Tuning an antibody against a yeast lipoyl-binding domain

The target is the lipoyl-binding domain of the succinyltransferase component of yeast mitochondrial 2-oxoglutarate dehydrogenase: STSIEVPPMAESLTEGSLKEYTKNVGDFIKEDELLATIETDKIDIEVNSPVSGTVTKLNFKPEDTVTVGEELAQVE

The starting binder is an antibody Fv: VH: QVQLVQSGAEVKKPGSSVKVSCKASGGSINDMTFSWVRQAPGQGLEWMGGIAPFRGKTNYAQKFQGRVTITADESSAYMELSSLRSEDTAVYYCATRVRKSFFTAMEYWGQGTLVTVSS VL: DIQMTQSPSTLSASVGDRVTITCRASQNIFDKLAWYQQKPGKAPNLLIYKASTLQTGVPSRFSGSGSGTEFTLTISSLQPDDLATYYCQQGKSKPTFGQGTKVEVK

Here is the predicted structure of the unmutated complex.
């Protein structure tokens, strides 16, 4: 399985809040397809899946704080 | 180094409103996220809400939804609490985080503003 | 809302004692926990963030540990200056605080 993590953002921007996921657990996602949007105090950050597969885990809810390097999702 | 200076103490009657200001220096307010936290006499800390000034995004604790309004301008954050009751007597703090040193925590705190609500 | 429960509510200890304060979250908050010190008549002061990282300028006798739902603040050798109330705060979602632990130096 592949862990999809909160990506590096700007040098001084290490956290945001989860705005939404585009998939539910059990859904298929394609490589490079949008998985999640992270809201920051400046801009929204789009997180795409690095692989194709089935989403097996979503670790956060909308409005939760997310920090660089934390696992957003798993895809198998 | 960020400094937060709040407006002075206030005495209010039940049913009125209060607006507390929090002036920030030592950094750009658009790089900060502000929270308002209150503390009733002899009691603990209670988060009321916050604002991310650059985008104007606000969040409020459920308990205060409908009674609290948080705003910001170029140099300051503001908290207005309406329909005051005696149990709103408390010290009101502003606190902030700066993105470059961001943590889930509130790094800088104002000195506090005592709001007394009495009939 | 995520509830934060501290224990003990009050403790009294001698200078030099090791002091431990615990904080339990009602759900997994990962490492998104902060500890604050509040001295009488003063605003809270950040001690620890991200569960275990010491804020700049905080004496090294303070340390934090834990993850998930259980967290601990430790003062390795209590000093008179440590007379204060200590609060934990989760930052996973809308912030909530523990009810506080008053530390008295006897």
């Amino acid at each position: 399985s592949t862990s999809i993590e909160v990506p590096p953002m700007a040098e001084s921007l290490t956290e945001g809040s989860l705005k939404e996921y585009t998939k539910n657990v059990g859904d298929f996602i394609k490589e490079d397809e949008l998985l999640a949007t992270i809201e920051t105090d400046k801009i929204d950050i789009e997180v795409n899946s690095p692989v194709s597969g089935t989403v097996t885990k979503l670790n956060f809810k909308p409005e939760d704080t997310v920090t660089v390097g934390e696992e957003l999702a798993q895809v198998e | 180094q960020v400094q937060l200076v709040q407006s002075g103490a206030e005495v209010k009657k039940p049913g009125s409103s209060v607006k507390v200001s929090c002036k920030a220096s030592g950094g750009s307010i658009n790089d900060m996220t502000f929270s308002w936290v209150r503390q009733a006499p002899g009691q603990g800390l209670e988060w009321m809400g916050g604002i991310a000034p650059f985008r104007g995004k606000t969040n409020y604790a459920q308990k205060f939804q409908g009674r609290v309004t948080i705003t910001a301008d170029e140099s300051s954050a503001y908290m207005e609490l309406s329909s005051l009751r005696s149990e709103d007597t408390a010290v009101y703090y502003c606190a902030t985080r700066v993105r470059k040193s961001f943590f889930t925590a509130m790094e800088y705190w104002g000195q506090g503003t005592l709001v007394t609500v009495s009939s | 809302d995520i509830q934060m429960t501290q224990s003990p509510s009050t403790l009294s200890a001698s200078v030099g004692d090791r002091v431990t304060i615990t904080c339990r979250a009602s759900q997994n908050i990962f490492d998104k926990l902060a500890w604050y010190q509040q001295k009488p008549g003063k605003a809270p002061n950040l001690l620890i963030y991200k569960a275990s990282t010491l804020q700049t300028g905080v004496p090294s006798r303070f340390s934090g540990s834990g993850s998930g739902t259980e967290f601990t603040l430790t003062i390795s050798s209590l000093q008179p200056d440590d007379l204060a109330t200590y609060y934990c705060q989760q930052g996973k979602s809308k912030p909530t605080f523990g009810q506080g632990t008053k530390v008295e130096v006897k």

The site spans strands carrying E15, E39 and E63 through T67, and loops carrying D41, K42, F60 and E70. Antibody residues are marked heavy or light and numbered sequentially along each chain; unmarked ones are the target's. Every structure and binding effect here is computed, not measured.

The first mutant pairs heavy F102W with light D31N. Heavy F102 grazes E15, while light D31 sits near the like-charged E70. Predicted binding is essentially unchanged, so the start remains the running best. The tryptophan only brushes S17 and the asparagine E70, suggesting that neither finds a useful partner.

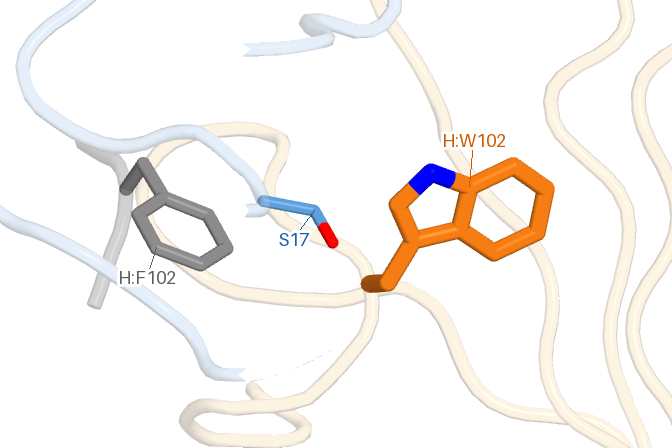
Heavy F102W near S17, with the old side chain gray, the new one orange and the target blue. The close-ups each come from a single predicted structure, whose polar contacts are dashed; some don't hold up in repeat predictions, and the text doesn't count them.

Next come heavy V98N and F102L with light F30G and K94G. Light F30 rests on F60 and heavy F102 grazes E15; the other two lack lasting contacts. This is predicted to diminish binding sharply, and no reliable pose emerges. Losing the aromatic contact with F60 may matter, but the swaps cannot be separated.

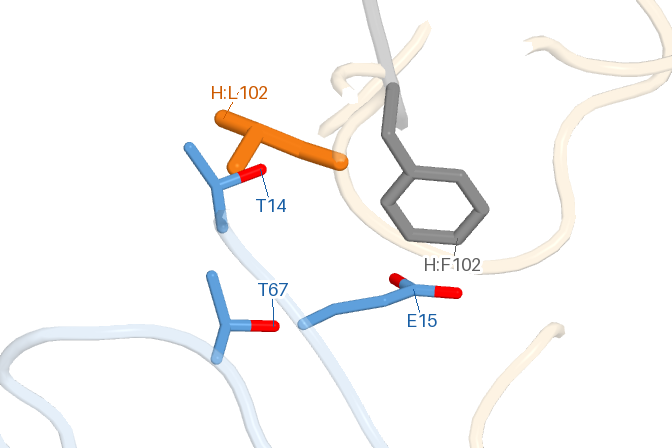
Heavy F102L, overlaid on the earlier pose near T14, E15 and T67.

Light K32I replaces a lysine that lies against T65, hydrogen-bonds to T67 and forms a salt bridge with E70. The swap is predicted to diminish binding. Isoleucine keeps only the T65 contact, so the charged tip of the lysine probably matters.

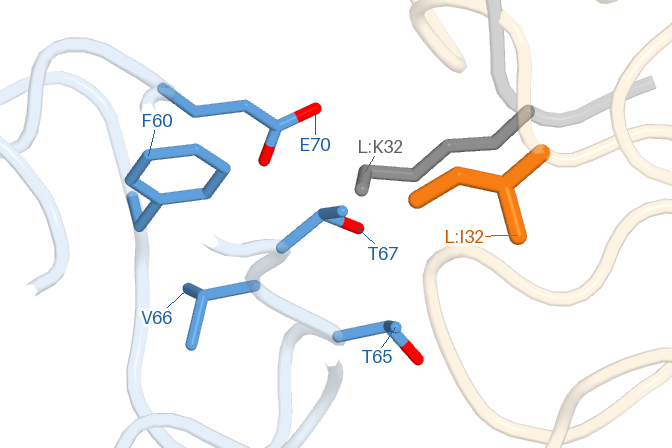
Light K32I among F60, T65, V66, T67 and E70.

Heavy F102Y, at the ring that grazes E15, arrives with light K94G, at a position without steady contact. The pair is predicted to boost binding and becomes the running best. Tyrosine settles against E15 and hydrogen-bonds to D41, while the glycine stays uninvolved. Light F30 gains E70, and light K92 reaches F60 and the N59 backbone, although heavy N30, D31 and F54 let go of K42. A ring with a hydroxyl plausibly suits this acidic patch, but the glycine could also help by reshaping its loop.

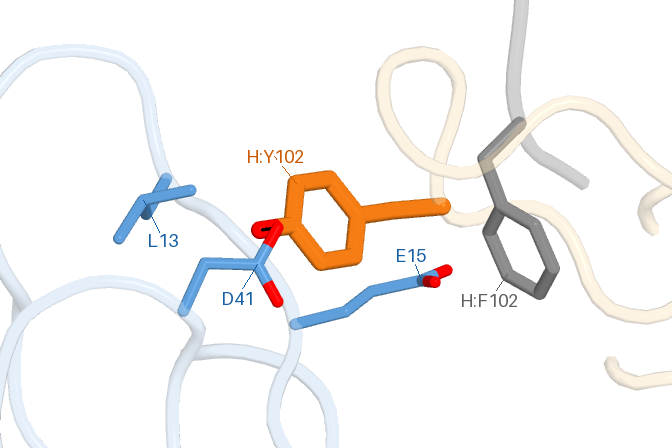
Heavy F102Y beside L13, E15 and D41.

The next mutant combines heavy Y102N with light K32Y, K92Y and S93H. Heavy Y102 holds E15 and D41, light K32 spans T65, T67 and E70, light K92 meets N59, F60 and T65, and light S93 hydrogen-bonds to D64. Predicted binding falls steeply, with no dependable pose. Disturbing so many anchors, and removing positive charge opposite an acidic surface, is probably too much.

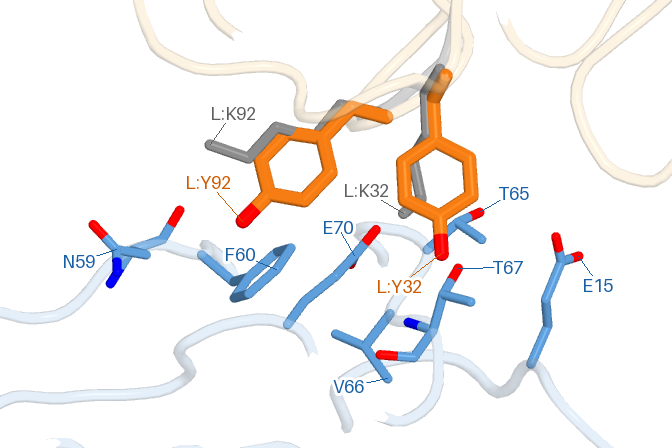
Light K92Y and K32Y, overlaid on the earlier pose near N59, F60, T65, T67 and E70.

Light K32I returns on the current background, where the lysine still engages T65, T67 and E70. Here it is predicted to diminish binding greatly, and the complex finds no convincing arrangement. Isoleucine can supply neither the hydrogen bond nor the salt bridge, which likely explains both of its results.

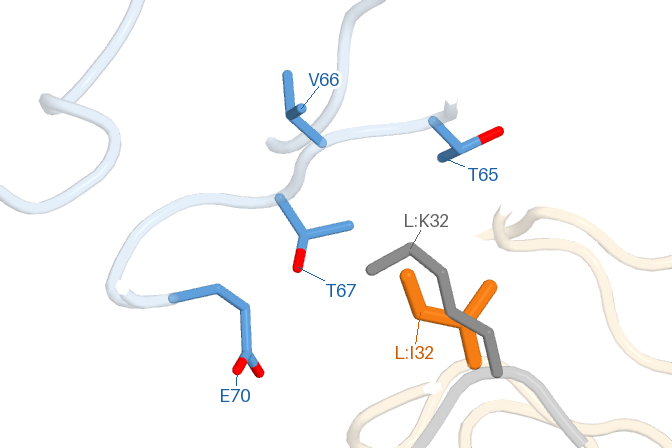
Light K32I beside T65, V66, T67 and E70.

Light S93I exchanges the serine that hydrogen-bonds to D64. The prediction is diminished binding. Isoleucine leans on E63 and the pose shifts: the K42 contacts return, but heavy K57 loses its salt bridge to E63, light F30 leaves E70 and light K92 releases N59. A small hydroxyl seems to fit here better than a branched hydrocarbon.

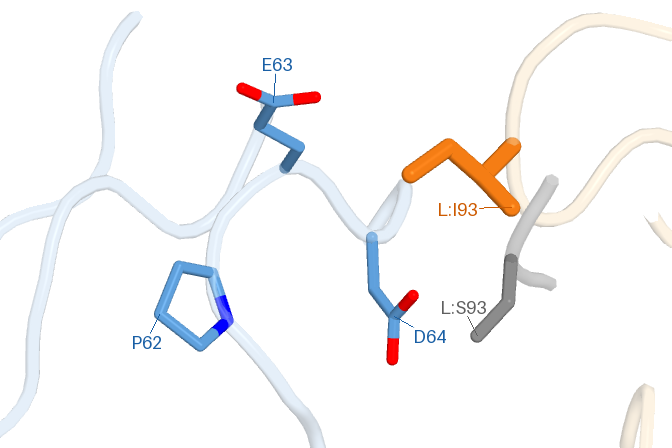
Light S93I near P62, E63 and D64.

Heavy R99K shortens an arginine that lies against D41 in a salt bridge. It is predicted to boost binding, and joins the running best. The lysine keeps the positive charge but makes no lasting contact, so its contacts do not explain the gain. Heavy Y102 now lies along E15, G16, S17 and T65.

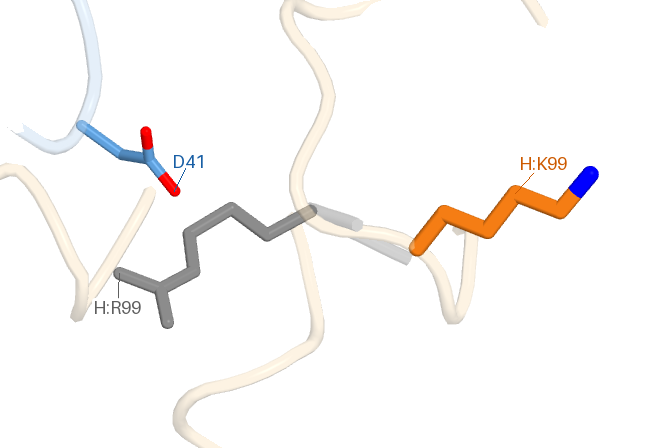
Heavy R99K near D41.

Heavy K100R and Y102L change, respectively, a lysine currently without a steady partner and that tyrosine. Together they are predicted to diminish binding. Arginine reaches D41 and heavy F103 meets E63, but leucine loses hold of the target. The new contacts apparently cannot make up for the missing ring.

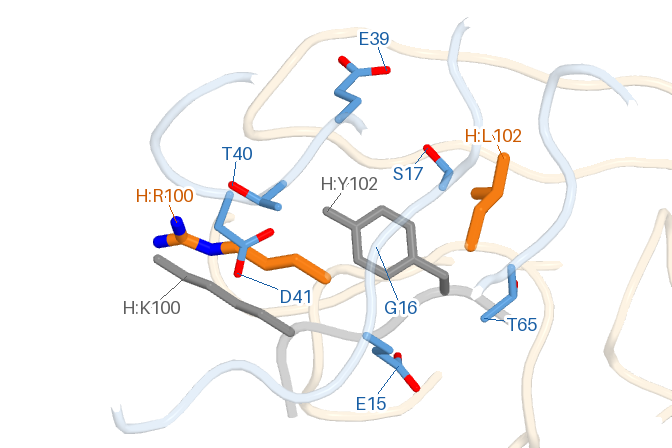
Heavy Y102L and K100R, with E15, G16, S17, D41 and T65.

Heavy F54L and light F30Y alter two phenylalanines, the first resting on D41 and the second on N59, F60 and E70. Modelled binding weakens. Leucine only skims D41 and K42, tyrosine keeps just F60, and light K92 loses its bond to the N59 backbone. New salt bridges from heavy R55 to D44 and light K92 to D64 do not appear to compensate.

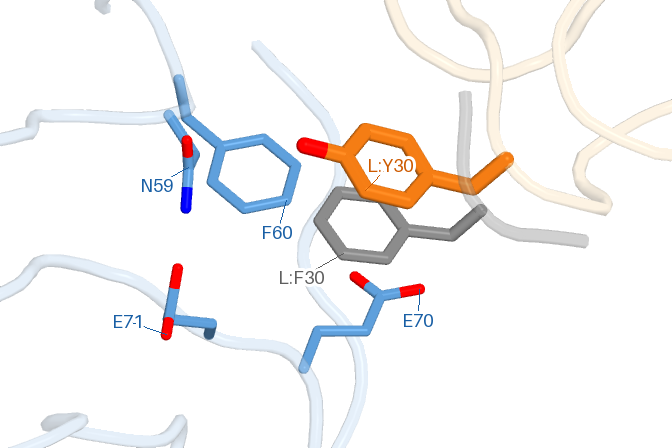
Light F30Y near N59, F60, E70 and E71.

Light F30Y is then tried alone, at the same ring against N59, F60 and E70. This too is predicted to diminish binding. Tyrosine retains F60 and E70, but it and light K92 both lose N59, and the same two salt bridges appear. The hydroxyl is thus enough to hurt, perhaps by nudging the light chain away from N59.

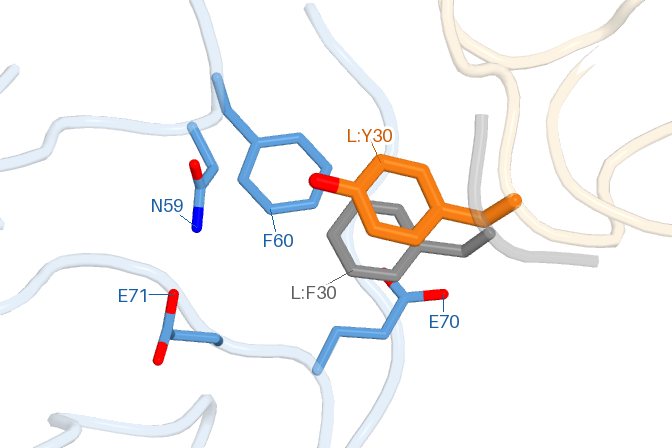
Light F30Y on its own, beside N59, F60, E70 and E71.

Light K92N and S93K move a positive charge along by one position. Light K92 touches F60 and D64 and bonds to the backbones of N59 and T65; light S93 bonds to D64. Binding is expected to drop. Asparagine hydrogen-bonds to D64 and T65, while the new lysine reaches P62, E63 and D64. However, position 92 gives up N59 and F60, light F30 loses E70 and heavy K57 loses E63. Where the charge sits seems to count for more than adding polar contacts.

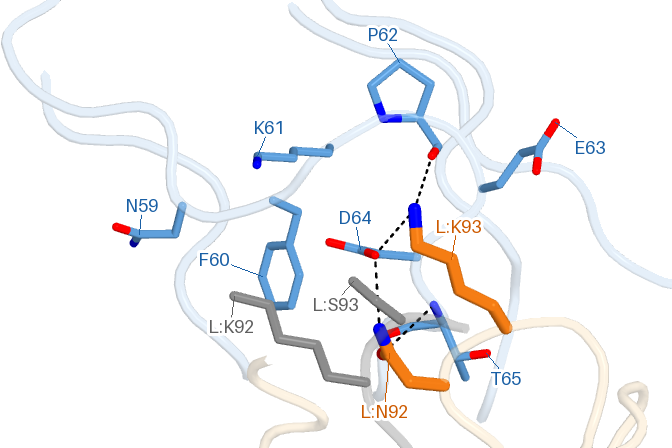
Light K92N and S93K along the stretch from N59 to T65.

Another mutant carries heavy R55L, S101G and Y102E with light G91A. Heavy R55 forms a salt bridge with E39, heavy Y102 covers E15 to S17 and T65, heavy S101 has no steady partner, and light G91 grazes T65. The set is predicted to diminish binding. Leucine merely skims T40 and D41, glutamate brushes T14, and the two small residues add nothing. Removing a positive charge and adding a negative one probably suits this acidic face poorly.

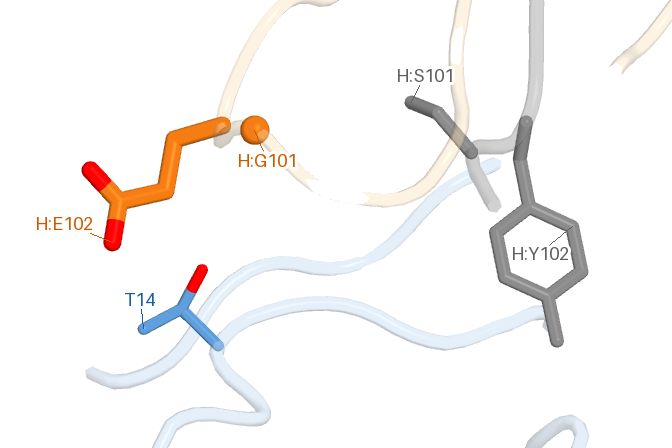
Heavy Y102E and S101G near T14.

Heavy R97H comes with light F30H, K32T and K92L. Heavy R97 forms a salt bridge with E15, and the light-chain residues together hold N59, F60, D64, T65, T67 and E70. A large loss of binding is predicted, and no trustworthy pose remains. Stripping out so much positive charge is a likely cause, though no single swap can be blamed.

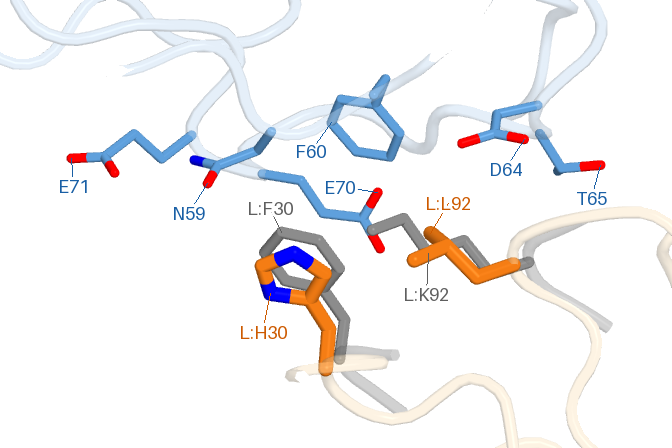
Light K92L and F30H, overlaid on the earlier pose near N59, F60, D64, T65 and E70.

Heavy T104K changes a threonine lying on T65, while light K92N again replaces the lysine at N59, F60, D64 and T65. These swaps are predicted to diminish binding severely. Both new residues hydrogen-bond to T65, but the pose moves, regaining K42 while heavy K57 loses E63 and light F30 loses E70. Both light K92N mutants surrender N59 and F60, suggesting that asparagine is too short for this role.

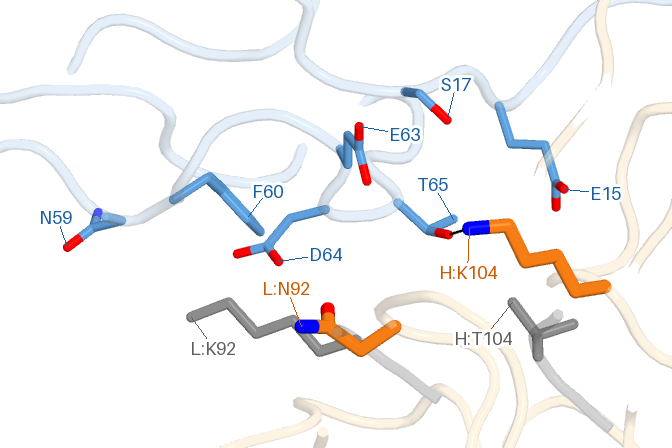
Light K92N and heavy T104K, with N59, F60, E63, D64 and T65.

Heavy P53V and A105Y are combined with light D31T and G91Y. Neither heavy position has a steady contact, light D31 sits near the like-charged E70, and light G91 grazes T65. The mutant is predicted to boost binding and becomes the running best. Light Y91 hydrogen-bonds to T65 through its backbone, light T31 brushes E70, and the heavy replacements stay off the target. Heavy K99 now meets E15 and D41 and heavy N59 bonds to E63, though heavy F54 leaves D41 and heavy K57 leaves E39. The swaps may act indirectly by settling the loops. Relieving repulsion could help too, but light D31N brought no evident gain in its earlier pairing.

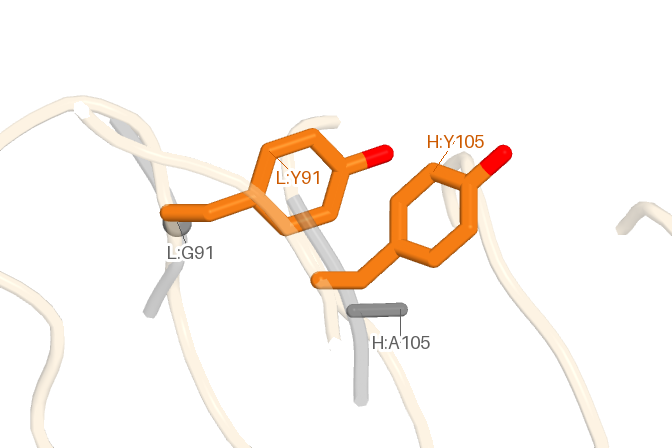
Light G91Y and heavy A105Y, with no target residue close enough to draw.

That mutant is the overall best, with far stronger predicted binding than the start and a confidently modelled interface. It carries heavy P53V, R99K, F102Y and A105Y with light D31T, G91Y and K94G: VH: QVQLVQSGAEVKKPGSSVKVSCKASGGSINDMTFSWVRQAPGQGLEWMGGIAVFRGKTNYAQKFQGRVTITADESSAYMELSSLRSEDTAVYYCATRVKKSYFTYMEYWGQGTLVTVSS VL: DIQMTQSPSTLSASVGDRVTITCRASQNIFTKLAWYQQKPGKAPNLLIYKASTLQTGVPSRFSGSGSGTEFTLTISSLQPDDLATYYCQQYKSGPTFGQGTKVEVK

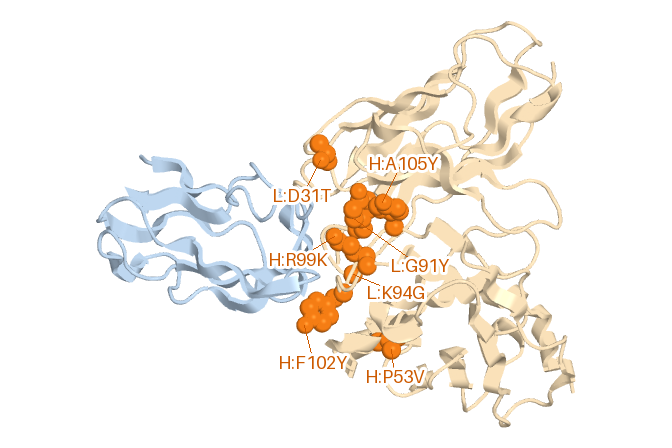
The final complex, with the target pale blue, the binder pale orange and the changed side chains as orange spheres.

The predictions favor a binder that meets this acidic surface with well-placed positive charges. In the final model, heavy R55 pairs with E39, heavy K57 with E63, heavy R97 with E15 and heavy K99 with D41; at heavy 99, lysine is preferred to arginine. Tyrosine is the favored residue at heavy 102, where it ends up against S17, E39 and E63 and hydrogen-bonds to E39.

On the light chain, they favor lysine at 32 for T67 and E70, phenylalanine at 30 for N59, F60 and E70, lysine at 92 to reach F60 and the N59 backbone, and serine at 93 for D64. Backbone hydrogen bonds to T65 from heavy F103 and light Y91 and K92 help tie the chains to the target. The models argue against isoleucine at light 32 or 93, a hydroxyl on the light 30 ring, replacing several charged anchors at once, and poses that recover K42 at the expense of E63 and E70.